# Nanobody design against ribosomal protein uL11m

The target is large ribosomal subunit protein uL11m from Protostomia.

Target sequence: MASKGAARVRKKEIVKVVHGALLRTNIKAQMASAAPPLGPQLGQRGLNVANFCKEFNKETGHFKQGVPLPTRITVKPDRTYDLEICTPTTTWLLKQAAGIGRGKASKDEIVGKLTVKHLYEIAKIKSRDKALQHVPLEQICRMLIKTCRTLGIDVQYHDLDPVELKEFLVARKEKVDAQLKDLADKKAAKMLRTT

Starting nanobody, numbered sequentially along the chain: QVQLVESGGGLVQAGGSLRLSCAASRSDISFIVMGWYRQAPGKQRELVADIKDDGVAKYADSVKGRFTIARDNAKNTAYLQMNSLKPEDTAVYYCNAITLSGGYLELWGQGTQVTVSS

Predicted complex (target, then binder):
């Protein structure tokens, strides 16, 4: 005998999460894989994850492995996709040009120096991105100057004096070595406290 | 096609003042920085002062407190007020400017002689 409560069996609705047709993500050159977050992001949009990773890694073979590439993936109604691979991230380009591995750790730390000439060359590289093709190089340079402030890179408008630069690099190396030692000591102390 | 025209140099006694001007020949180009270098006989050219398009100025230690740089962006002109001049300030003063309009370009003026007699 069916109970009155049997009418509470709801039609099981297939909840289909509709994800946007555009996926914007940074993917390291030649290092696309099915691991999160990329794999789930592609799978949720109906793409074959393995095939995408194979294609991306092939298309990025001319970059040094591990270079972070902003990538735009547009999913078409037929579940094919358009792949737009941009020039390397601004922060990566600036760090490479300044010869630094990380940005500043404190508000007033200066971690490197670049000239406006360096920034102009980087702006030429970034201008190849579709989003920046119509932006004047002067405006891109001003955007790069702002990013340098965030990273702790001192921007010089004239050529660097070799003596002053050498003194800066020596002092910077000493400070970085001390910071790395301090970080290693803090990490060791944290591991001793962790249960 | 763009020239920097300096003026205001000359001979002055120690303790005197001079005002240098540097005007661009075109007003349709913006400069991210304008300034002056100087070169005394037998010495390397050195930065005296520069000023960015946001008004931030920098000075060589040897001229701090004595020289003031300013710019008029509407006229594409920079000014160097030189007070309390010393014989050591004797040099050819060169205007310098950097533009990103249409590409990276660094411009130099022809130079103006400043002579400070003791």

All structures here are predicted, and every binding outcome is computed from them rather than measured.

## Design 1

Is predicted binding gained or reduced with Y104K? Reduced, so the starting nanobody remains the running best. In CDR3, Tyr104 rests against the target's Val116, Lys117 and Tyr120. The lysine variant cannot be placed reliably, perhaps because it loses the ring and brings a positive charge near Lys117.

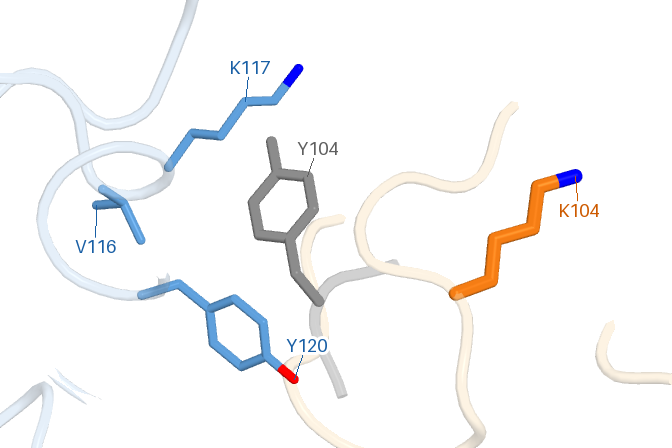
Y104K overlaid on the earlier pose, with the old side chain gray, the new one orange and target Val116, Lys117 and Tyr120 blue. The close-ups each come from a single predicted structure, whose polar contacts are dashed; the text counts only contacts that most of the models share.

## Design 2

Is modelled binding preserved, improved or reduced following I98P/Y104P? Reduced. CDR3's Ile98 only grazes target Tyr157 and His158, while Tyr104 covers the patch around Val116. No dependable pose emerges. Two prolines may distort the loop, besides removing the tyrosine ring.

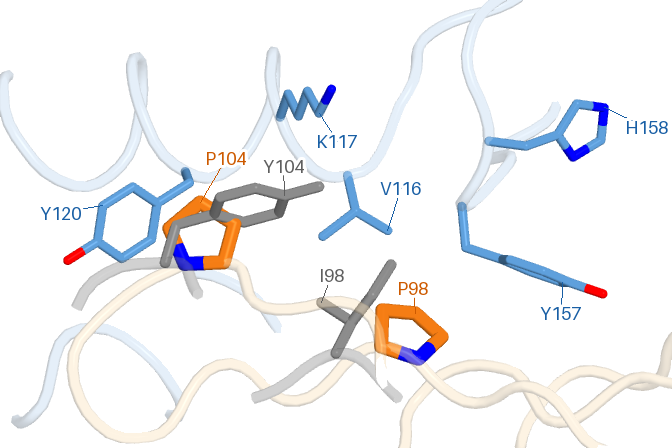
I98P/Y104P with target Val116, Lys117, Tyr120, Tyr157 and His158.

## Design 3

Should I expect L100P/S101D to boost binding? No, expect a decline. In CDR3, Leu100 lies against target Glu138 and Cys141, and Ser101 hydrogen-bonds to Glu138. The variant's placement is uncertain. Aspartate could repel Glu138 and proline could bend the loop, but their effects cannot be separated.

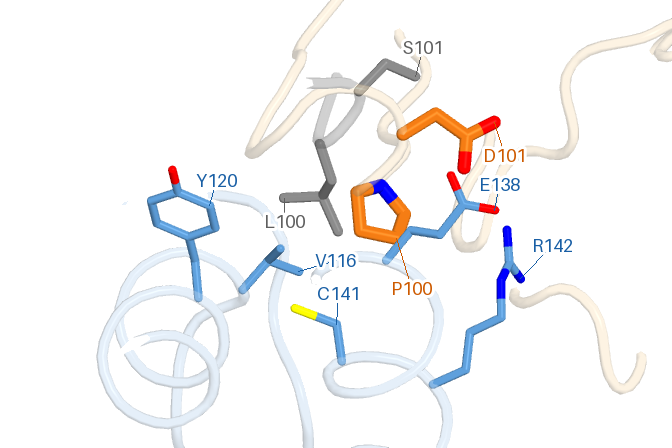
L100P/S101D near target Tyr120, Glu138, Cys141 and Arg142.

## Design 4

Does D53W help or hurt predicted binding? It hurts. Asp53 in CDR2 forms a salt bridge with target Arg142. Tryptophan is bulky and neutral, and the lost charge pairing may be why this variant finds no convincing pose.

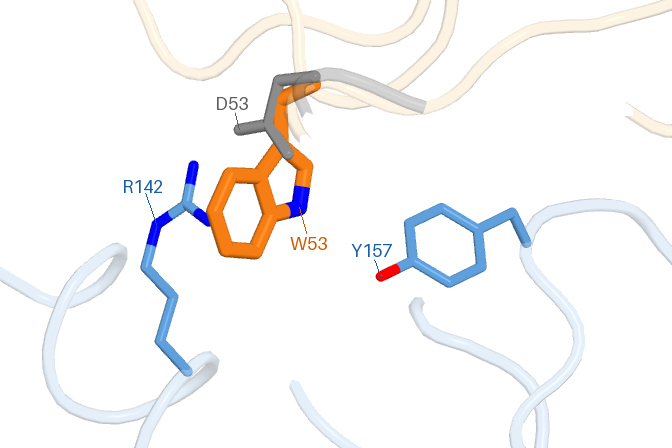
D53W overlaid on the earlier pose, with target Arg142 and Tyr157.

## Design 5

Gain, loss or no change in computed binding from I98M? Loss. The model no longer positions the nanobody with confidence, which Ile98's faint contact with target Tyr157 and His158 does not explain. Its branched side chain might help shape CDR3.

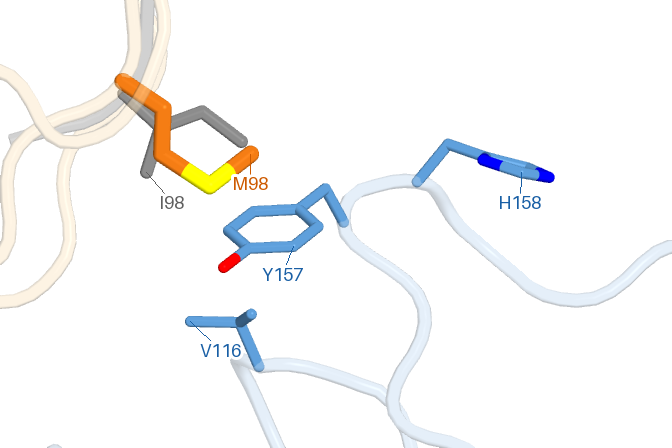
I98M with target Val116, Tyr157 and His158.

## Design 6

Is modelled binding gained or reduced with I32F/D50Y? Reduced. Ile32 in CDR1 nestles against target Val116 and Tyr157, and Asp50 in CDR2 just brushes His158. Two added rings may crowd the interface, though there is no trustworthy pose to confirm this.

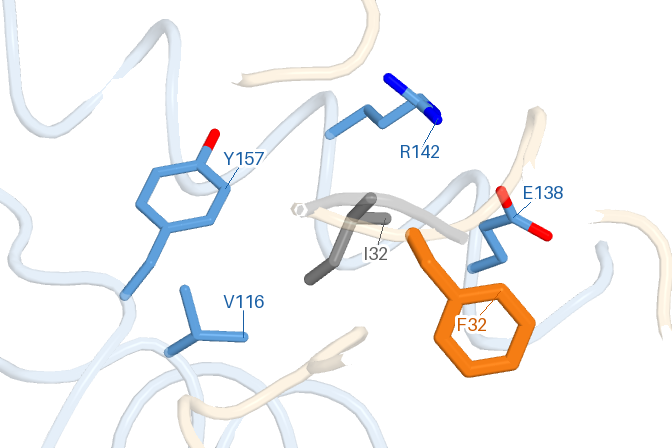
I32F overlaid on the earlier pose, with target Val116, Glu138, Arg142 and Tyr157.

## Design 7

Is predicted binding preserved, improved or reduced following I98M/Y104F? Reduced, with the pose again unresolved. Phenylalanine keeps the ring that meets target Val116, Lys117 and Tyr120 but drops its hydroxyl. Since I98M is unfavorable alone, the decline cannot be pinned on that hydroxyl.

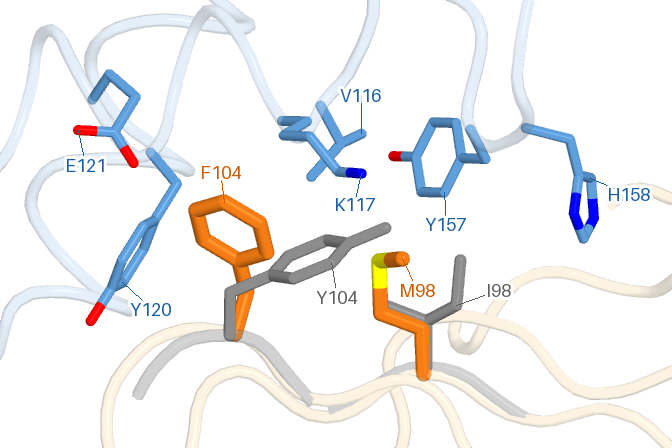
I98M/Y104F overlaid on the earlier pose, with target Val116, Lys117, Tyr120, Tyr157 and His158.

## Design 8

Should I expect L100V to boost binding? No, a decline is predicted. Valine is hydrophobic like the binder's Leu100, but may be too short to reach target Glu138 and Cys141. With the pose uncertain, this remains an inference.

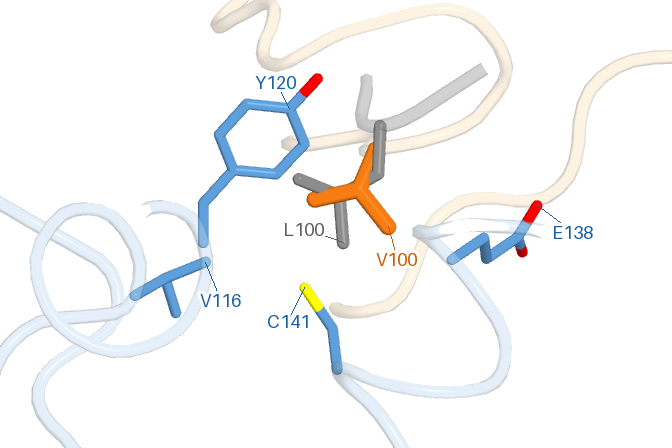
L100V with target Val116, Tyr120, Glu138 and Cys141.

## Design 9

Does S30T help or hurt modelled binding? Neither, and it is not kept. Ser30 in CDR1 hydrogen-bonds to target Glu138, whereas threonine only skims Glu138 and Arg142. That bond appears dispensable in this setting.

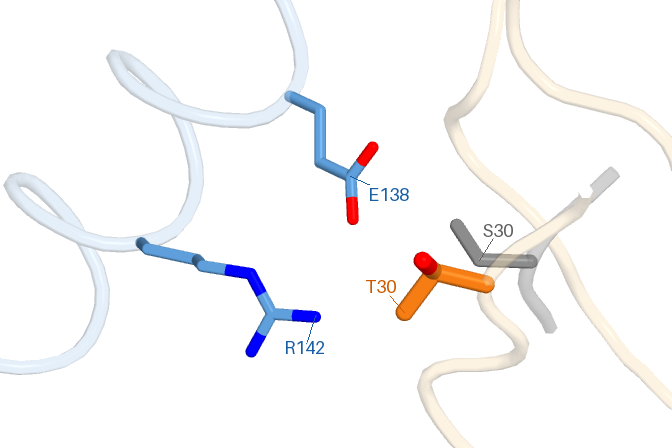
S30T beside target Glu138 and Arg142.

## Design 10

Gain, loss or no change in predicted binding from V33L/G103D? Essentially no change. In CDR1, Leu33 retains valine's contact with target Tyr157 and adds His158. In CDR3, Asp103 leans on and hydrogen-bonds to target Tyr120, which glycine hardly reaches. Binder Leu100 and Gly102 also engage Tyr120, and Ile98 meets His158. These extra contacts bring no clear benefit, so the pair is dropped.

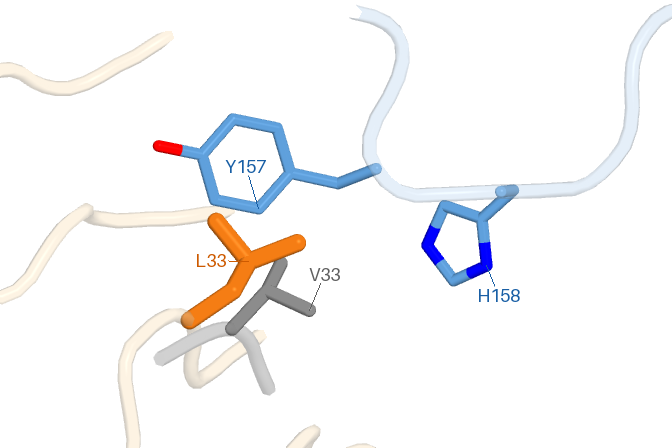
V33L beside target Tyr157 and His158.

## Design 11

Is computed binding gained or reduced with I32L/V33M? Neither; it is about the same. Both CDR1 positions keep touching target Tyr157, but Leu32 gives up Val116 while Met33 picks up His158, possibly an even trade. The starting nanobody is still the running best.

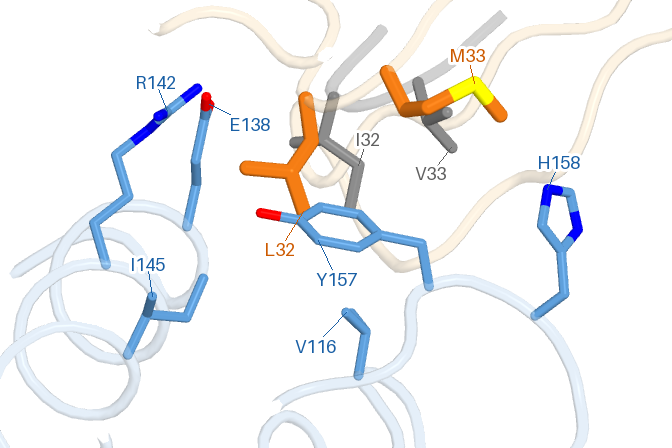
I32L/V33M near target Val116, Tyr157 and His158.

## Design 12

Is predicted binding preserved, improved or reduced following G35V/K52F? Greatly improved, and this becomes the running best. Gly35 in CDR1 has no steady contact, but valine reaches target Tyr157. In CDR2, Lys52 packs against Tyr157, while phenylalanine also covers Ile145 and Val155. Burying this hydrophobic surface plausibly drives the gain, though neither replacement is tested alone.

The surrounding contacts shift too. Binder Ile32 leaves Val116 and Tyr157 for Arg142, Asp53 settles against Arg142, Asp50 meets Tyr157, and framework Tyr37 stops packing against His158.

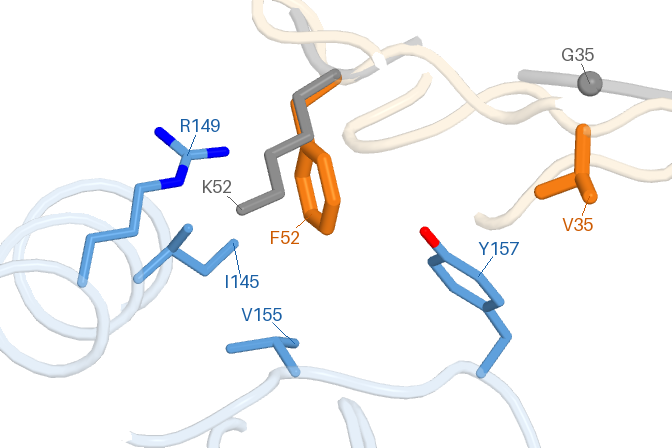
G35V/K52F with the old binder overlaid on the new pose, near target Ile145, Arg149, Val155 and Tyr157.

## Design 13

Should I expect M34I/S101R to boost binding? Yes, a boost is predicted, and both replacements are carried forward. Binder Ser101 now scarcely touches target Glu138, whereas arginine forms a salt bridge with it. Binder Asn96 also gains packing and a hydrogen bond with Tyr157 as Asp50 loses its packing there. The charge pair is an appealing explanation, but CDR1 position 34 could contribute indirectly, despite making no steady target contact before or after.

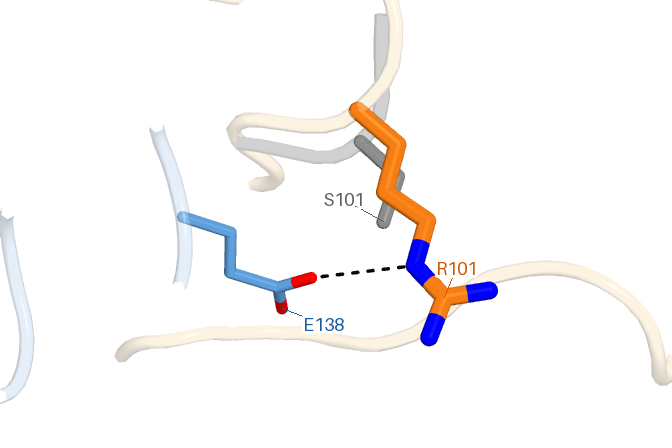
S101R beside target Glu138.

## Design 14

Does S30R/L100P help or hurt predicted binding? It hurts badly, and no reliable pose remains. The pair removes Ser30's hydrogen bond to target Glu138 and Leu100's packing against Tyr120, Glu138 and Cys141. The earlier declines with replacements at position 100 make proline a suspect, though arginine may share the blame.

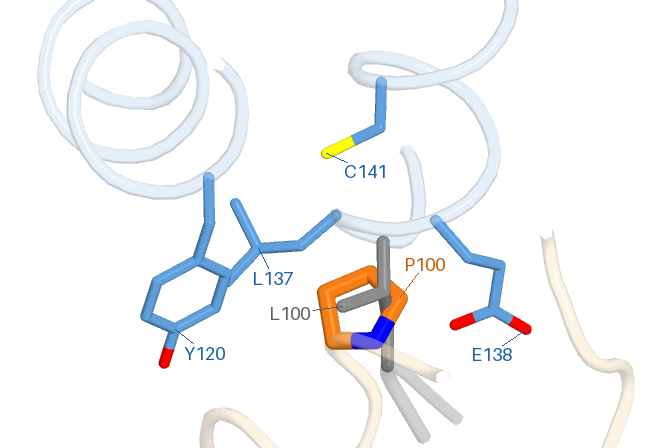
L100P with target Tyr120, Leu137, Glu138 and Cys141.

## Design 15

Gain, loss or no change in modelled binding from S30A/K58D? Loss. In the running best, CDR2's Lys58 forms a salt bridge with target Asp154 and a hydrogen bond to the Val155 backbone. Aspartate makes neither, and Ala30 cannot keep serine's bond to Glu138. Binder Asn96 releases Tyr157, and new contacts from Tyr37, Leu47 and Asp50 do not compensate. Because losing the Ser30 bond is tolerated in design 9, the charge reversal seems the likelier cause.

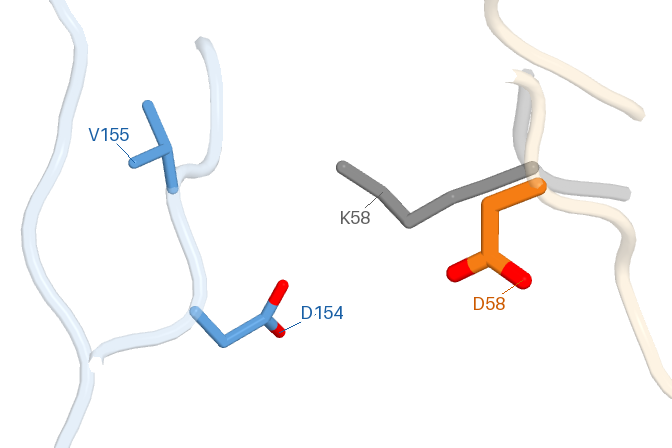
K58D beside target Asp154 and Val155.

## Design 16

Is predicted binding gained or reduced with D54F/Y104F? Sharply reduced, with no credible placement on the target. CDR2 gives up Asp54's salt bridge to target Arg149, and CDR3 loses the hydroxyl from the ring lying on Val116, Lys117 and Tyr120. Either or both could matter.

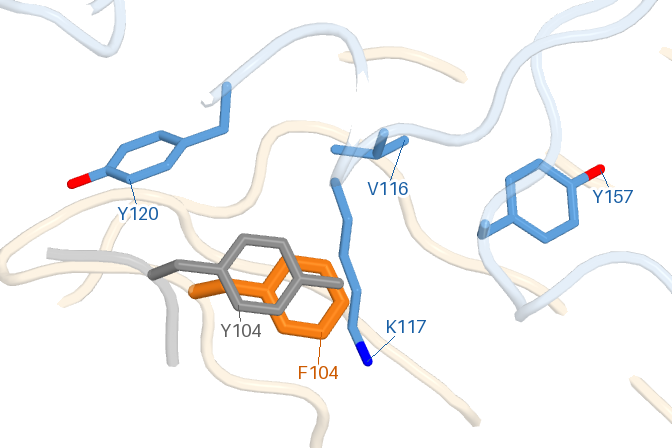
Y104F with target Val116, Lys117, Tyr120 and Tyr157.

## Design 17

Is computed binding preserved, improved or reduced following I32D/L100Y? Heavily reduced. Binder Ile32 now rests on target Ile145, a poor partner for a charged aspartate. Tyrosine may also be too large for Leu100's place among target Tyr120, Glu138 and Cys141. The pose is too uncertain to check either idea.

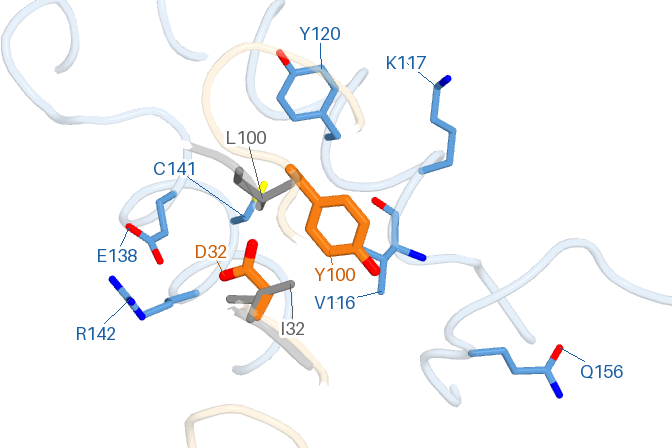
I32D/L100Y overlaid on the earlier pose, near target Tyr120, Glu138, Cys141 and Arg142.

## Design 18

Should I expect V33L to boost binding? Yes, a boost is likely, and the replacement is kept. Leucine contacts target Tyr157 just as valine does. Binder Glu106 gains a hydrogen bond to Tyr157 while Asn96 loses one, and Phe52 loses a contact with Val116. These exchanges do not clearly explain the gain, although leucine may fit more snugly. The neutral result in design 10, with G103D and before the later changes, suggests that context matters.

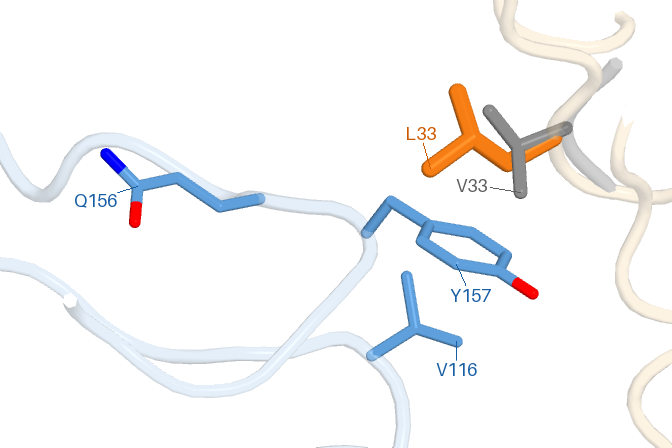
V33L with target Val116, Gln156 and Tyr157.

## What the target wants

The best design overall carries V33L/M34I/G35V/K52F/S101R. It is predicted to bind far better than the start, with moderate confidence in the interface.

Final nanobody: QVQLVESGGGLVQAGGSLRLSCAASRSDISFILIVWYRQAPGKQRELVADIFDDGVAKYADSVKGRFTIARDNAKNTAYLQMNSLKPEDTAVYYCNAITLRGGYLELWGQGTQVTVSS

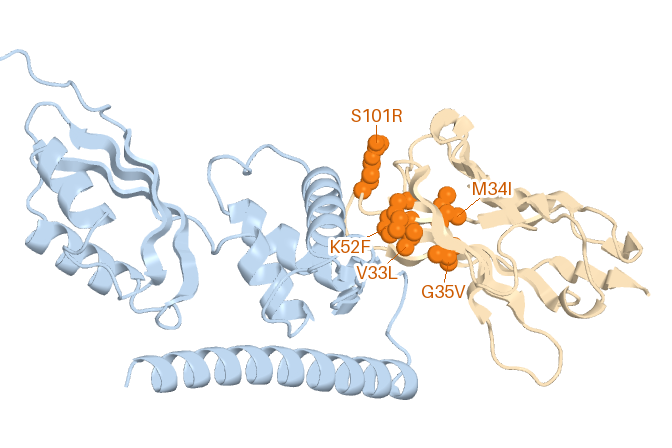
The final complex, with the target pale blue, the binder pale orange and side chains that differ from the start as orange spheres.

The predictions favor hydrophobic cover across the middle of the site. Binder Leu33, Val35, Tyr37 and Ile98 gather around target Tyr157, joined by Asn96 and a hydrogen bond from Glu106. An aromatic ring at binder position 52 covers Ile145 and Val155, while Ile32 meets Cys141 and Ile145. In CDR3, the predictions favor keeping Leu100 against target Tyr120, Glu138 and Cys141, and Tyr104 against Val116, Lys117 and Tyr120.

Around this packing, they favor complementary charges. Binder Asp53 and Asp54 pair with target Arg142 and Arg149, while binder Lys58 and Arg101 pair with target Asp154 and Glu138. Asp53 also lies near the like-charged Glu138, a possible imperfection. Binder position 30 accepts serine or threonine.

The modelled outcomes argue against prolines in CDR3, resizing Leu100, replacing Ile98 or Tyr104, putting a charge or large ring at position 32, and breaking the salt bridges. Many of these warnings come from paired replacements, so the firmest are those tested alone: Y104K, D53W, I98M and L100V.